The target was a DUF503 domain-containing protein from Calditerrivibrio nitroreducens.

Target sequence: MLIGSLLLKMNIPAARTLKDKRSVINSLKAKLRNKFNVSVAEVGDKDFWQSAEIAIVVVGDESALIDSQLQEVIKFVENTRDAFIVDIQQEIF

Starting nanobody, numbered sequentially along the chain: EVQLQASGGGLVQAGGSLRLSCAASRSISGFLSQGWYRQAPGKQRELVASIKSSGGTFYPDSVKGRFAISRDNAENTVYLQMNSLKPEDTAVYYCNTLSASQGKFWGQGTQVTVSS

Co-folded model of the target and the binder:
């Protein structure tokens, strides 16, 4: 059993309130859950309206497949116009 | 692997302008984004501008309207135009590029000093 983890630090350029950020982040989490077989949660910067940290986790049995899935997640998030990835940390263990 | 070299720093009076350059050793078009950060003595490094491969930009409120990031993919170079400079903008400025698979690659810093 292998676990792939992905921590994305993101900026939300159009957010002017925590409510604005919540709307963007909740929409992104729903899209990720619908498109990918992942667990996803906001895990940092919850008190900032222009910043968020999102964790994504997948389980598998081949590291190359997990890496491919995480790269597709990153590509999907990068194509979102509502959020801007500023840092990526990933591990497979 | 990519090497980045930041340049264009210097001493400028408050209200003045500087343009920083960040030359990459190879194509940056395959990376997710490029950014400029700054670090003043005794403080943490902070983001001041970033640009997506698709062209979208982000600025924190402290520099929004004064700083502009741009990119020339043909020259593998990222720029930071800094206008209306203030003494609190004094810092070492660093550029980076973000790889989806390998994280951030950092350049060496360039000193910007804004006198009052």
């Amino acid at each position: 059993m292998l676990i792939g983890s992905l921590l994305l630090k993101m900026n939300i350029p159009a957010a002017r309130t925590l409510k604005d950020k919540r709307s963007v982040i909740n929409s992104l989490k729903a899209k990720l859950r619908n498109k990918f077989n992942v667990s996803v949660a906001e895990v940092g910067d919850k008190d900032f309206w222009q910043s968020a940290e999102i964790a994504i986790v997948v389980v598998g049995d081949e590291s190359a497949l997990i890496d491919s899935q995480l790269q597709e997640v990153i590509k999907f998030v990068e194509n979102t116009r509502d959020a801007f990835i500023v840092d990526i940390q990933q591990e497979i263990f | 692997e990519v090497q980045l070299q930041a340049s264009g720093g210097g001493l400028v009076q408050a209200g003045g302008s500087l343009r920083l350059s960040c030359a990459a050793s190879r194509s940056i078009s395959g990376f997710l984004s490029q950014g400029w950060y700054r670090q003043a003595p005794g403080k943490q490094r902070e983001l001041v501008a970033s640009i997506k491969s698709s062209g979208g930009t982000f600025y924190p409120d402290s520099v929004k309207g004064r700083f502009a990031i741009s990119r020339d993919n043909a020259e593998n170079t990222v720029y930071l135009q800094m206008n209306s400079l203030k003494p609190e903008d004094t810092a070492v400025y660093y550029c980076n590029t973000l790889s989806a698979s390998q994280g951030k690659f950092w350049g060496q810093g360039t000193q910007v000093t804004v006198s009052s």

All structures and binding effects described here were inferred by computation, not observed in experiments.

Ser53→Lys in the nanobody's CDR2 loop and Gly103→Arg in CDR3 gave a poorer predicted binder than the starting design. The original residues had only grazed target Glu78 and Ile88, respectively. With long, positively charged side chains at both positions, no reliable binding pose emerged, so the contacts could not explain the loss.

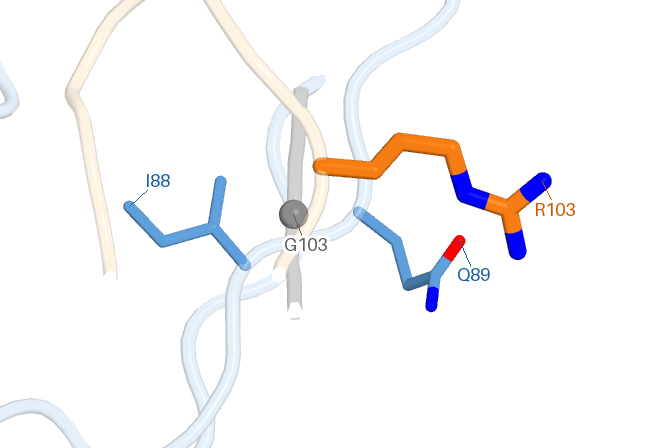
Gly103→Arg near target Ile88 and Gln89, with the old residue in gray, the new one in orange and target residues in blue. Throughout, dashed lines are the polar contacts of just the one model drawn; some don't hold up in repeat predictions, and the text doesn't count them.

Gly56→Glu and Phe58→Leu, both in CDR2, produced a predicted gain over the starting design. Gly56 had brushed target Phe84, whereas Glu56 packed against it and hydrogen-bonded to the backbone of target Asp82, despite their like charges. Leu58 preserved the phenylalanine's contacts with target Asn11, Pro13 and Phe84, and framework Asp61 gained a salt bridge to target Arg16. The new polar contacts may have outweighed some packing lost by binder Leu98. Both substitutions were kept.

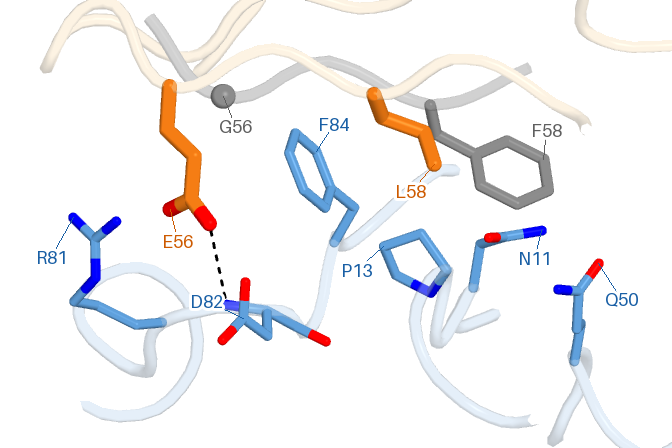
Phe58→Leu and Gly56→Glu with target Asn11, Pro13, Asp82 and Phe84.

Adding Ser33→Asn in CDR1 and Lys104→Leu in CDR3 was predicted to stabilize the complex greatly. Ser33 had scarcely reached target Ile85, but the longer asparagine hydrogen-bonded to that residue's backbone and to target Glu78, plausibly linking the nanobody to both a strand and a helix. Leu104 still packed on target Asp87 but gave up the lysine's salt bridge, which therefore appeared dispensable. Both substitutions were carried forward, their separate contributions unresolved.

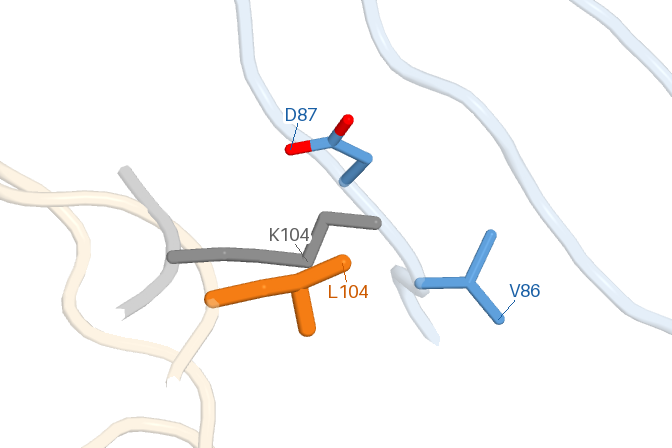
Lys104→Leu beside target Val86 and Asp87.

The variant with Ser101→Thr and Gln102→Glu in CDR3 ranked better again and became the best design so far. Position 101 traded a glancing contact with target Gln90 for one with Gln71, and position 102 made no lasting contact before or after. The benefit may have come indirectly, through the loop's placement: the backbone of binder Ala100 gained a hydrogen bond to target Gln71, and binder Leu98 recovered its packing on target Asp87.

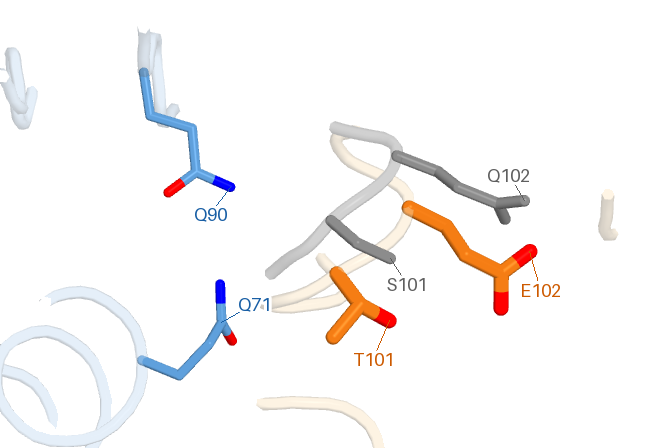
Ser101→Thr and Gln102→Glu with target Gln71 and Gln90.

Gly30→Met in CDR1 with Tyr59→Ala in CDR2 left predicted binding essentially unchanged, and neither was adopted. Position 30 had no persistent target contact as either residue, and position 59 only skimmed target Pro13 and Ala14 with or without its ring. Both seemed peripheral, although binder Leu104 lost its packing on target Asp87.

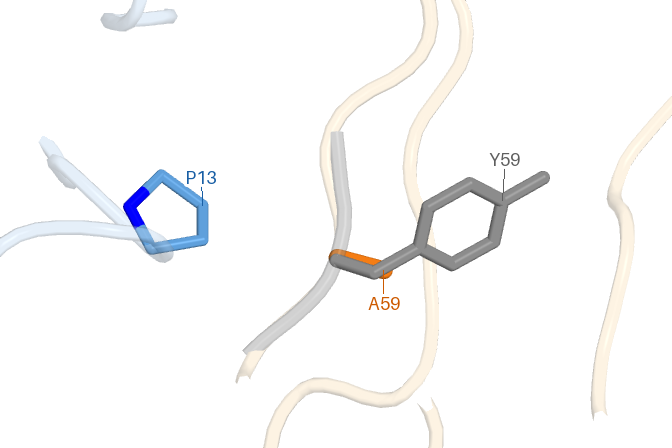
Tyr59→Ala near target Pro13.

Ser50→Val in CDR2 and Leu98→Gly in CDR3 ranked worse than the best design so far. Valine packed on target Phe84 as serine had. Glycine, lacking a side chain, lost the leucine's contacts with target Ile85, Asp87 and Ile88, and the Ala100 bond to target Gln71 also disappeared. Binder Leu32 picked up both isoleucines, but apparently did not make up for the lost packing.

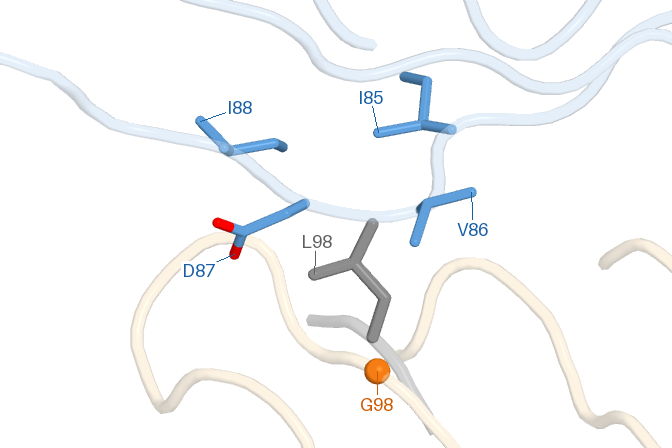
Leu98→Gly beside the target strand from Ile85 to Ile88.

A large predicted loss followed Asn33→Ser and Leu58→Asn. Reverting to serine removed the hydrogen bonds to target Glu78 and Ile85. Leu58, which in the best design so far covered target Pro13, Asp82, Ala83 and Phe84, gave way to a polar residue that retained only Pro13 and Phe84. Binder Leu47 and Ser50 also lost their packing there, suggesting that a hydrophobic cluster had loosened.

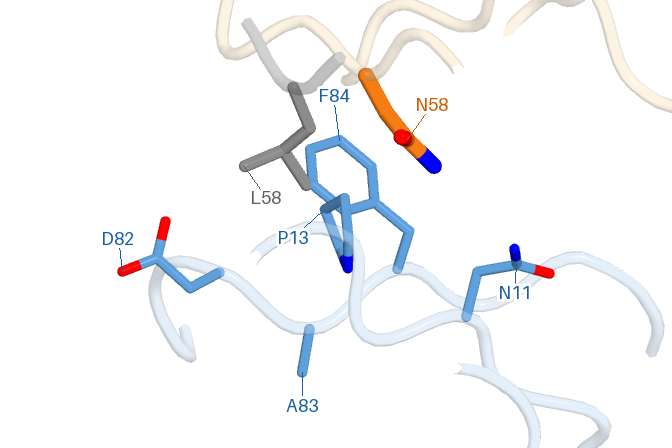
Leu58→Asn with target Pro13, Asp82, Ala83 and Phe84.

Leu58→Pro, together with Ser99→Asp in CDR3, made a much poorer predicted binder. Proline kept only target Pro13, and its ring may also have strained the nanobody backbone. Asp99, like the serine, made only marginal contact with target Ile88, but neighboring Ala100 lost its bond to target Gln71, so either substitution could have contributed.

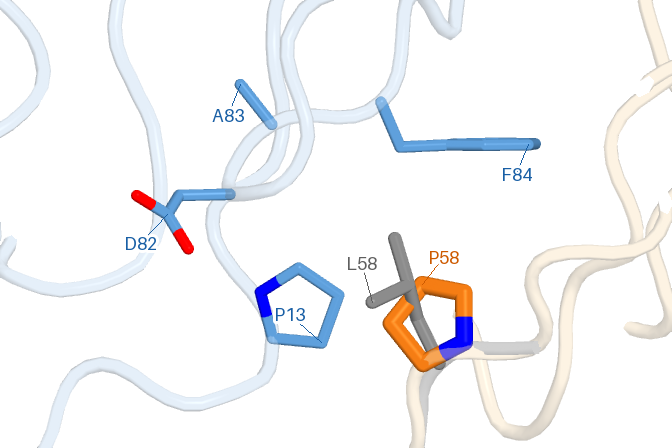
Leu58→Pro with target Pro13, Asp82, Ala83 and Phe84.

Asn33→Tyr and Thr101→Gly were predicted to destabilize the complex. Tyrosine packed along target Phe84, Ile85 and Val86 and hydrogen-bonded to the Val86 backbone, but gave up the asparagine's bonds to Glu78 and Ile85. Gly101 lost the threonine's light contact with target Gln71. Binder Leu32, Lys52 and Ala100 all shed contacts with the target helix, which the added strand packing seemingly did not offset.

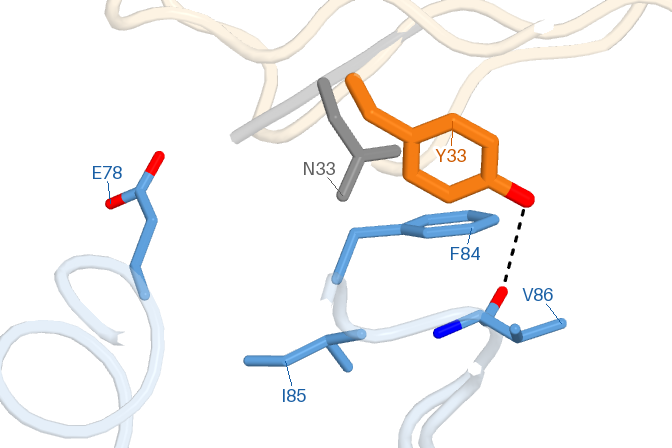
Asn33→Tyr with target Glu78, Phe84, Ile85 and Val86.

The CDR3 pair Ala100→Ile and Leu104→Ser ranked far worse. Ile100 packed on target Ile74 and Lys75, and its backbone bonded to target Gln90 instead of Gln71. Ser104 replaced packing on target Asp87 with hydrogen bonds to Asp87 and the Val86 backbone. Meanwhile, binder Leu32 lost target Ile74 and binder Glu56 lost its bond to target Asp82, so the new contacts may have come at the cost of the overall fit.

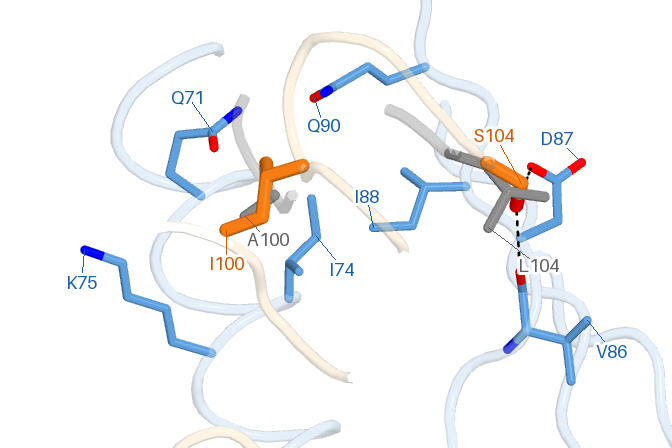
Ala100→Ile and Leu104→Ser with target Gln71, Ile74, Lys75, Val86, Asp87 and Gln90.

Ser50→Tyr with Leu104→Ile also brought a large predicted loss. The bulky tyrosine packed on target Phe84, as serine already had. Isoleucine, which branches closer to the backbone than leucine, only brushed target Val86 and Asp87, and the Ala100 bond to target Gln71 was lost. Crowding at position 50 or a poorer fit at 104 could have been responsible.

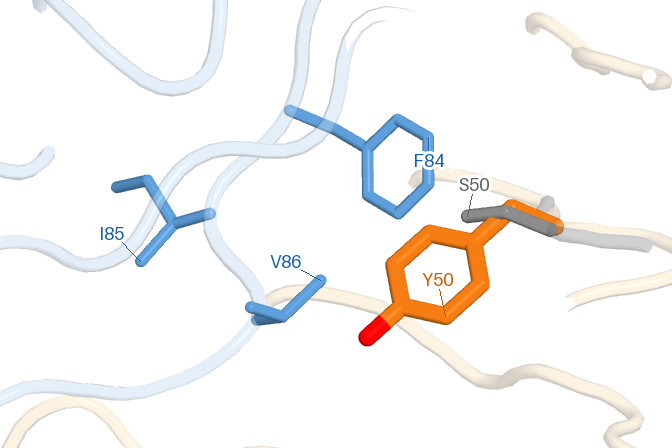
Ser50→Tyr beside target Phe84, Ile85 and Val86.

Combining Leu58→Ile with Leu98→Pro was predicted to destabilize the complex severely. Ile58 held target Pro13 and Phe84 but not Asp82 or Ala83, while Pro98 packed on target Val86 in place of Ile85, Asp87 and Ile88. The bonds from binder Glu56 and Ala100 to the target were lost as well. Both replacements were nonpolar, suggesting that shape mattered alongside hydrophobicity.

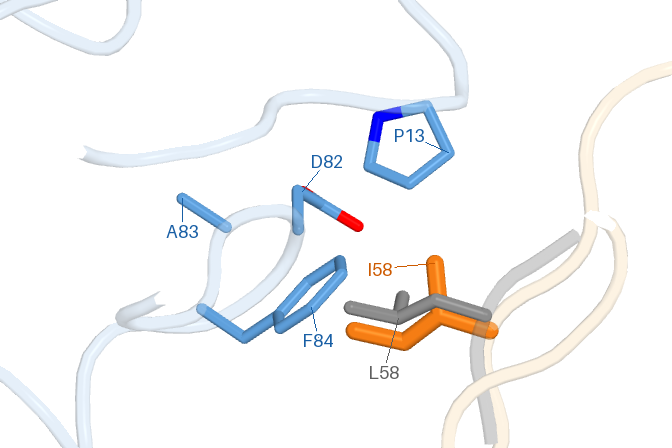
Leu58→Ile with target Pro13, Asp82, Ala83 and Phe84.

Asn33→Ser with Leu58→Gln yielded a poorer predicted binder than the best design so far. Ser33 again lacked the asparagine's hydrogen bonds, and binder Leu47 and Ser50 again lost their packing. Gln58 left target Asp82 and Ala83 but kept Pro13 and Phe84 and hydrogen-bonded to target Asn11. That extra reach may explain why the loss was milder than with Asn58 on the same Ser33 background.

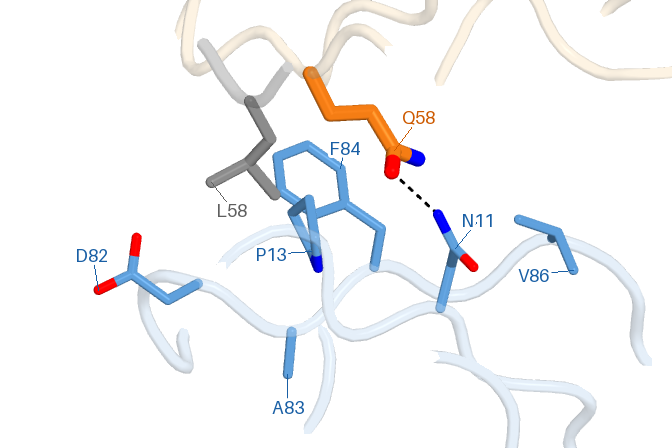
Leu58→Gln with target Asn11, Pro13, Asp82, Ala83 and Phe84.

With Glu56→Asp and Leu98→Tyr, the nanobody ranked far worse. Glu56 had packed on target Arg81 and bonded to the Asp82 backbone, while Leu98 had rested on target Ile85, Asp87 and Ile88. The shorter acid might not have reached, or the aromatic ring might not have fitted, but no dependable pose was available to tell.

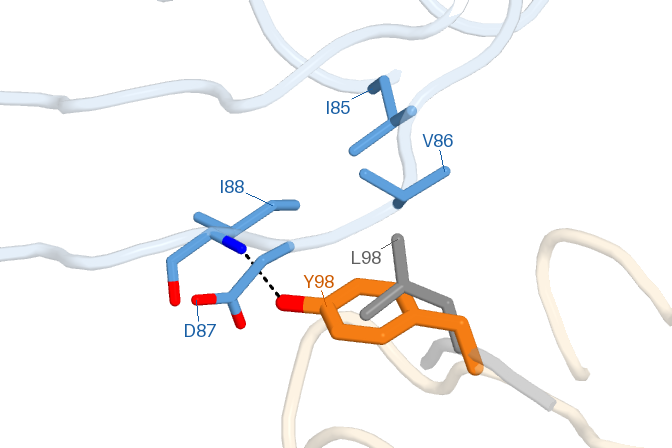
Leu98→Tyr beside the target strand from Ile85 to Ile88.

Leu58→Met and Ala100→Ile resulted in a large predicted loss. Methionine reproduced the leucine's contacts, although binder Leu47 lost target Pro13. Ile100 again packed on target Ile74 and Lys75 and exchanged the Gln71 bond for one to Gln90. Its presence in another strongly disfavored variant made extra bulk at position 100 the likelier cause, though it was never tested alone.

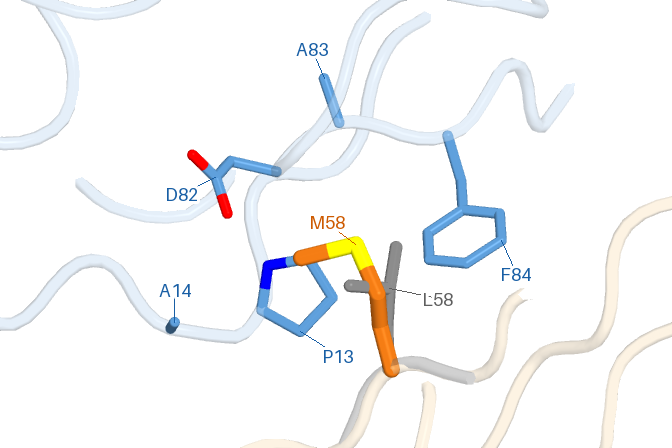
Leu58→Met with target Pro13, Asp82, Ala83 and Phe84.

Ser99→Thr with Leu104→Tyr made a far poorer predicted binder. Ser99 had lain at the edge of target Ile88, and Leu104 had packed on target Asp87. Both replacements added bulk to CDR3, but the modelled pose was too uncertain to show the cause.

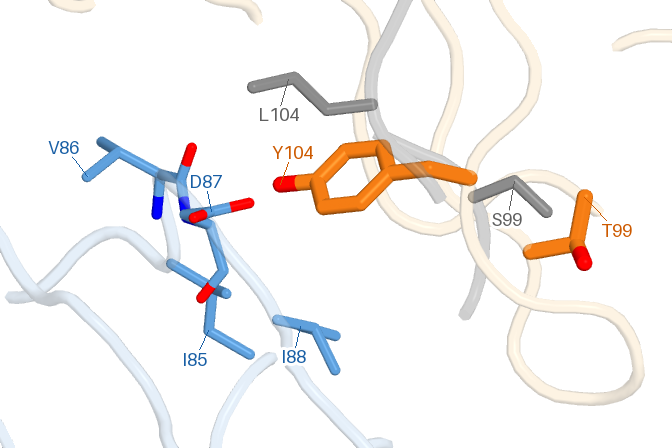
Leu104→Tyr and Ser99→Thr beside the target strand from Ile85 to Ile88.

The best design overall carried Ser33→Asn, Gly56→Glu, Phe58→Leu, Ser101→Thr, Gln102→Glu and Lys104→Leu. It ranked far better than the starting nanobody, and its interface was predicted with confidence.

Final sequence: EVQLQASGGGLVQAGGSLRLSCAASRSISGFLNQGWYRQAPGKQRELVASIKSSGETLYPDSVKGRFAISRDNAENTVYLQMNSLKPEDTAVYYCNTLSATEGLFWGQGTQVTVSS

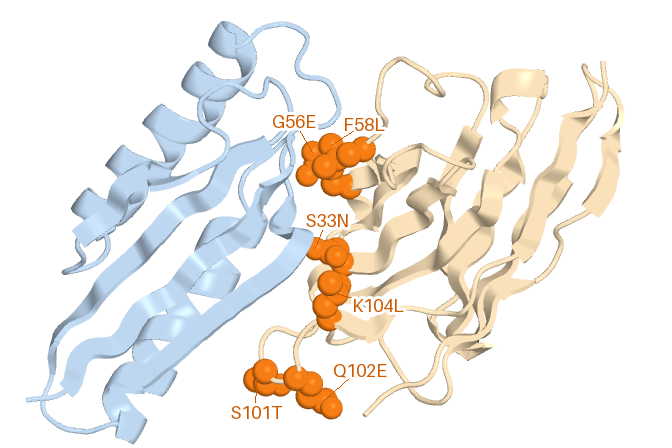
The final complex, with the target in pale blue, the nanobody in pale orange and substituted side chains as orange spheres.

The predictions favored a binder that combined leucine-sized nonpolar side chains with hydrogen bonds to the target's backbone. Binder Leu58, with Leu47 and a small Ser50, covered the target patch around Pro13 and Phe84; Leu98 and Leu104 lay along the Ile85–Ile88 strand; and Leu32 met helix residues Ile74 and Glu78. The polar anchors were binder Asn33 to target Glu78 and the Ile85 backbone, Lys52 to the backbone of Glu78, Thr80 and Ala83, Glu56 to the Asp82 backbone, Asp61 to Arg16, and the backbone of a small Ala100 to Gln71.

Because substitutions came in pairs, the evidence on any single residue was indirect. With that caveat, the predictions argued against polar residues or proline at binder position 58, replacing Asn33, Leu98 or Leu104, enlarging positions 50 or 100, and placing long basic side chains at 53 and 103 together.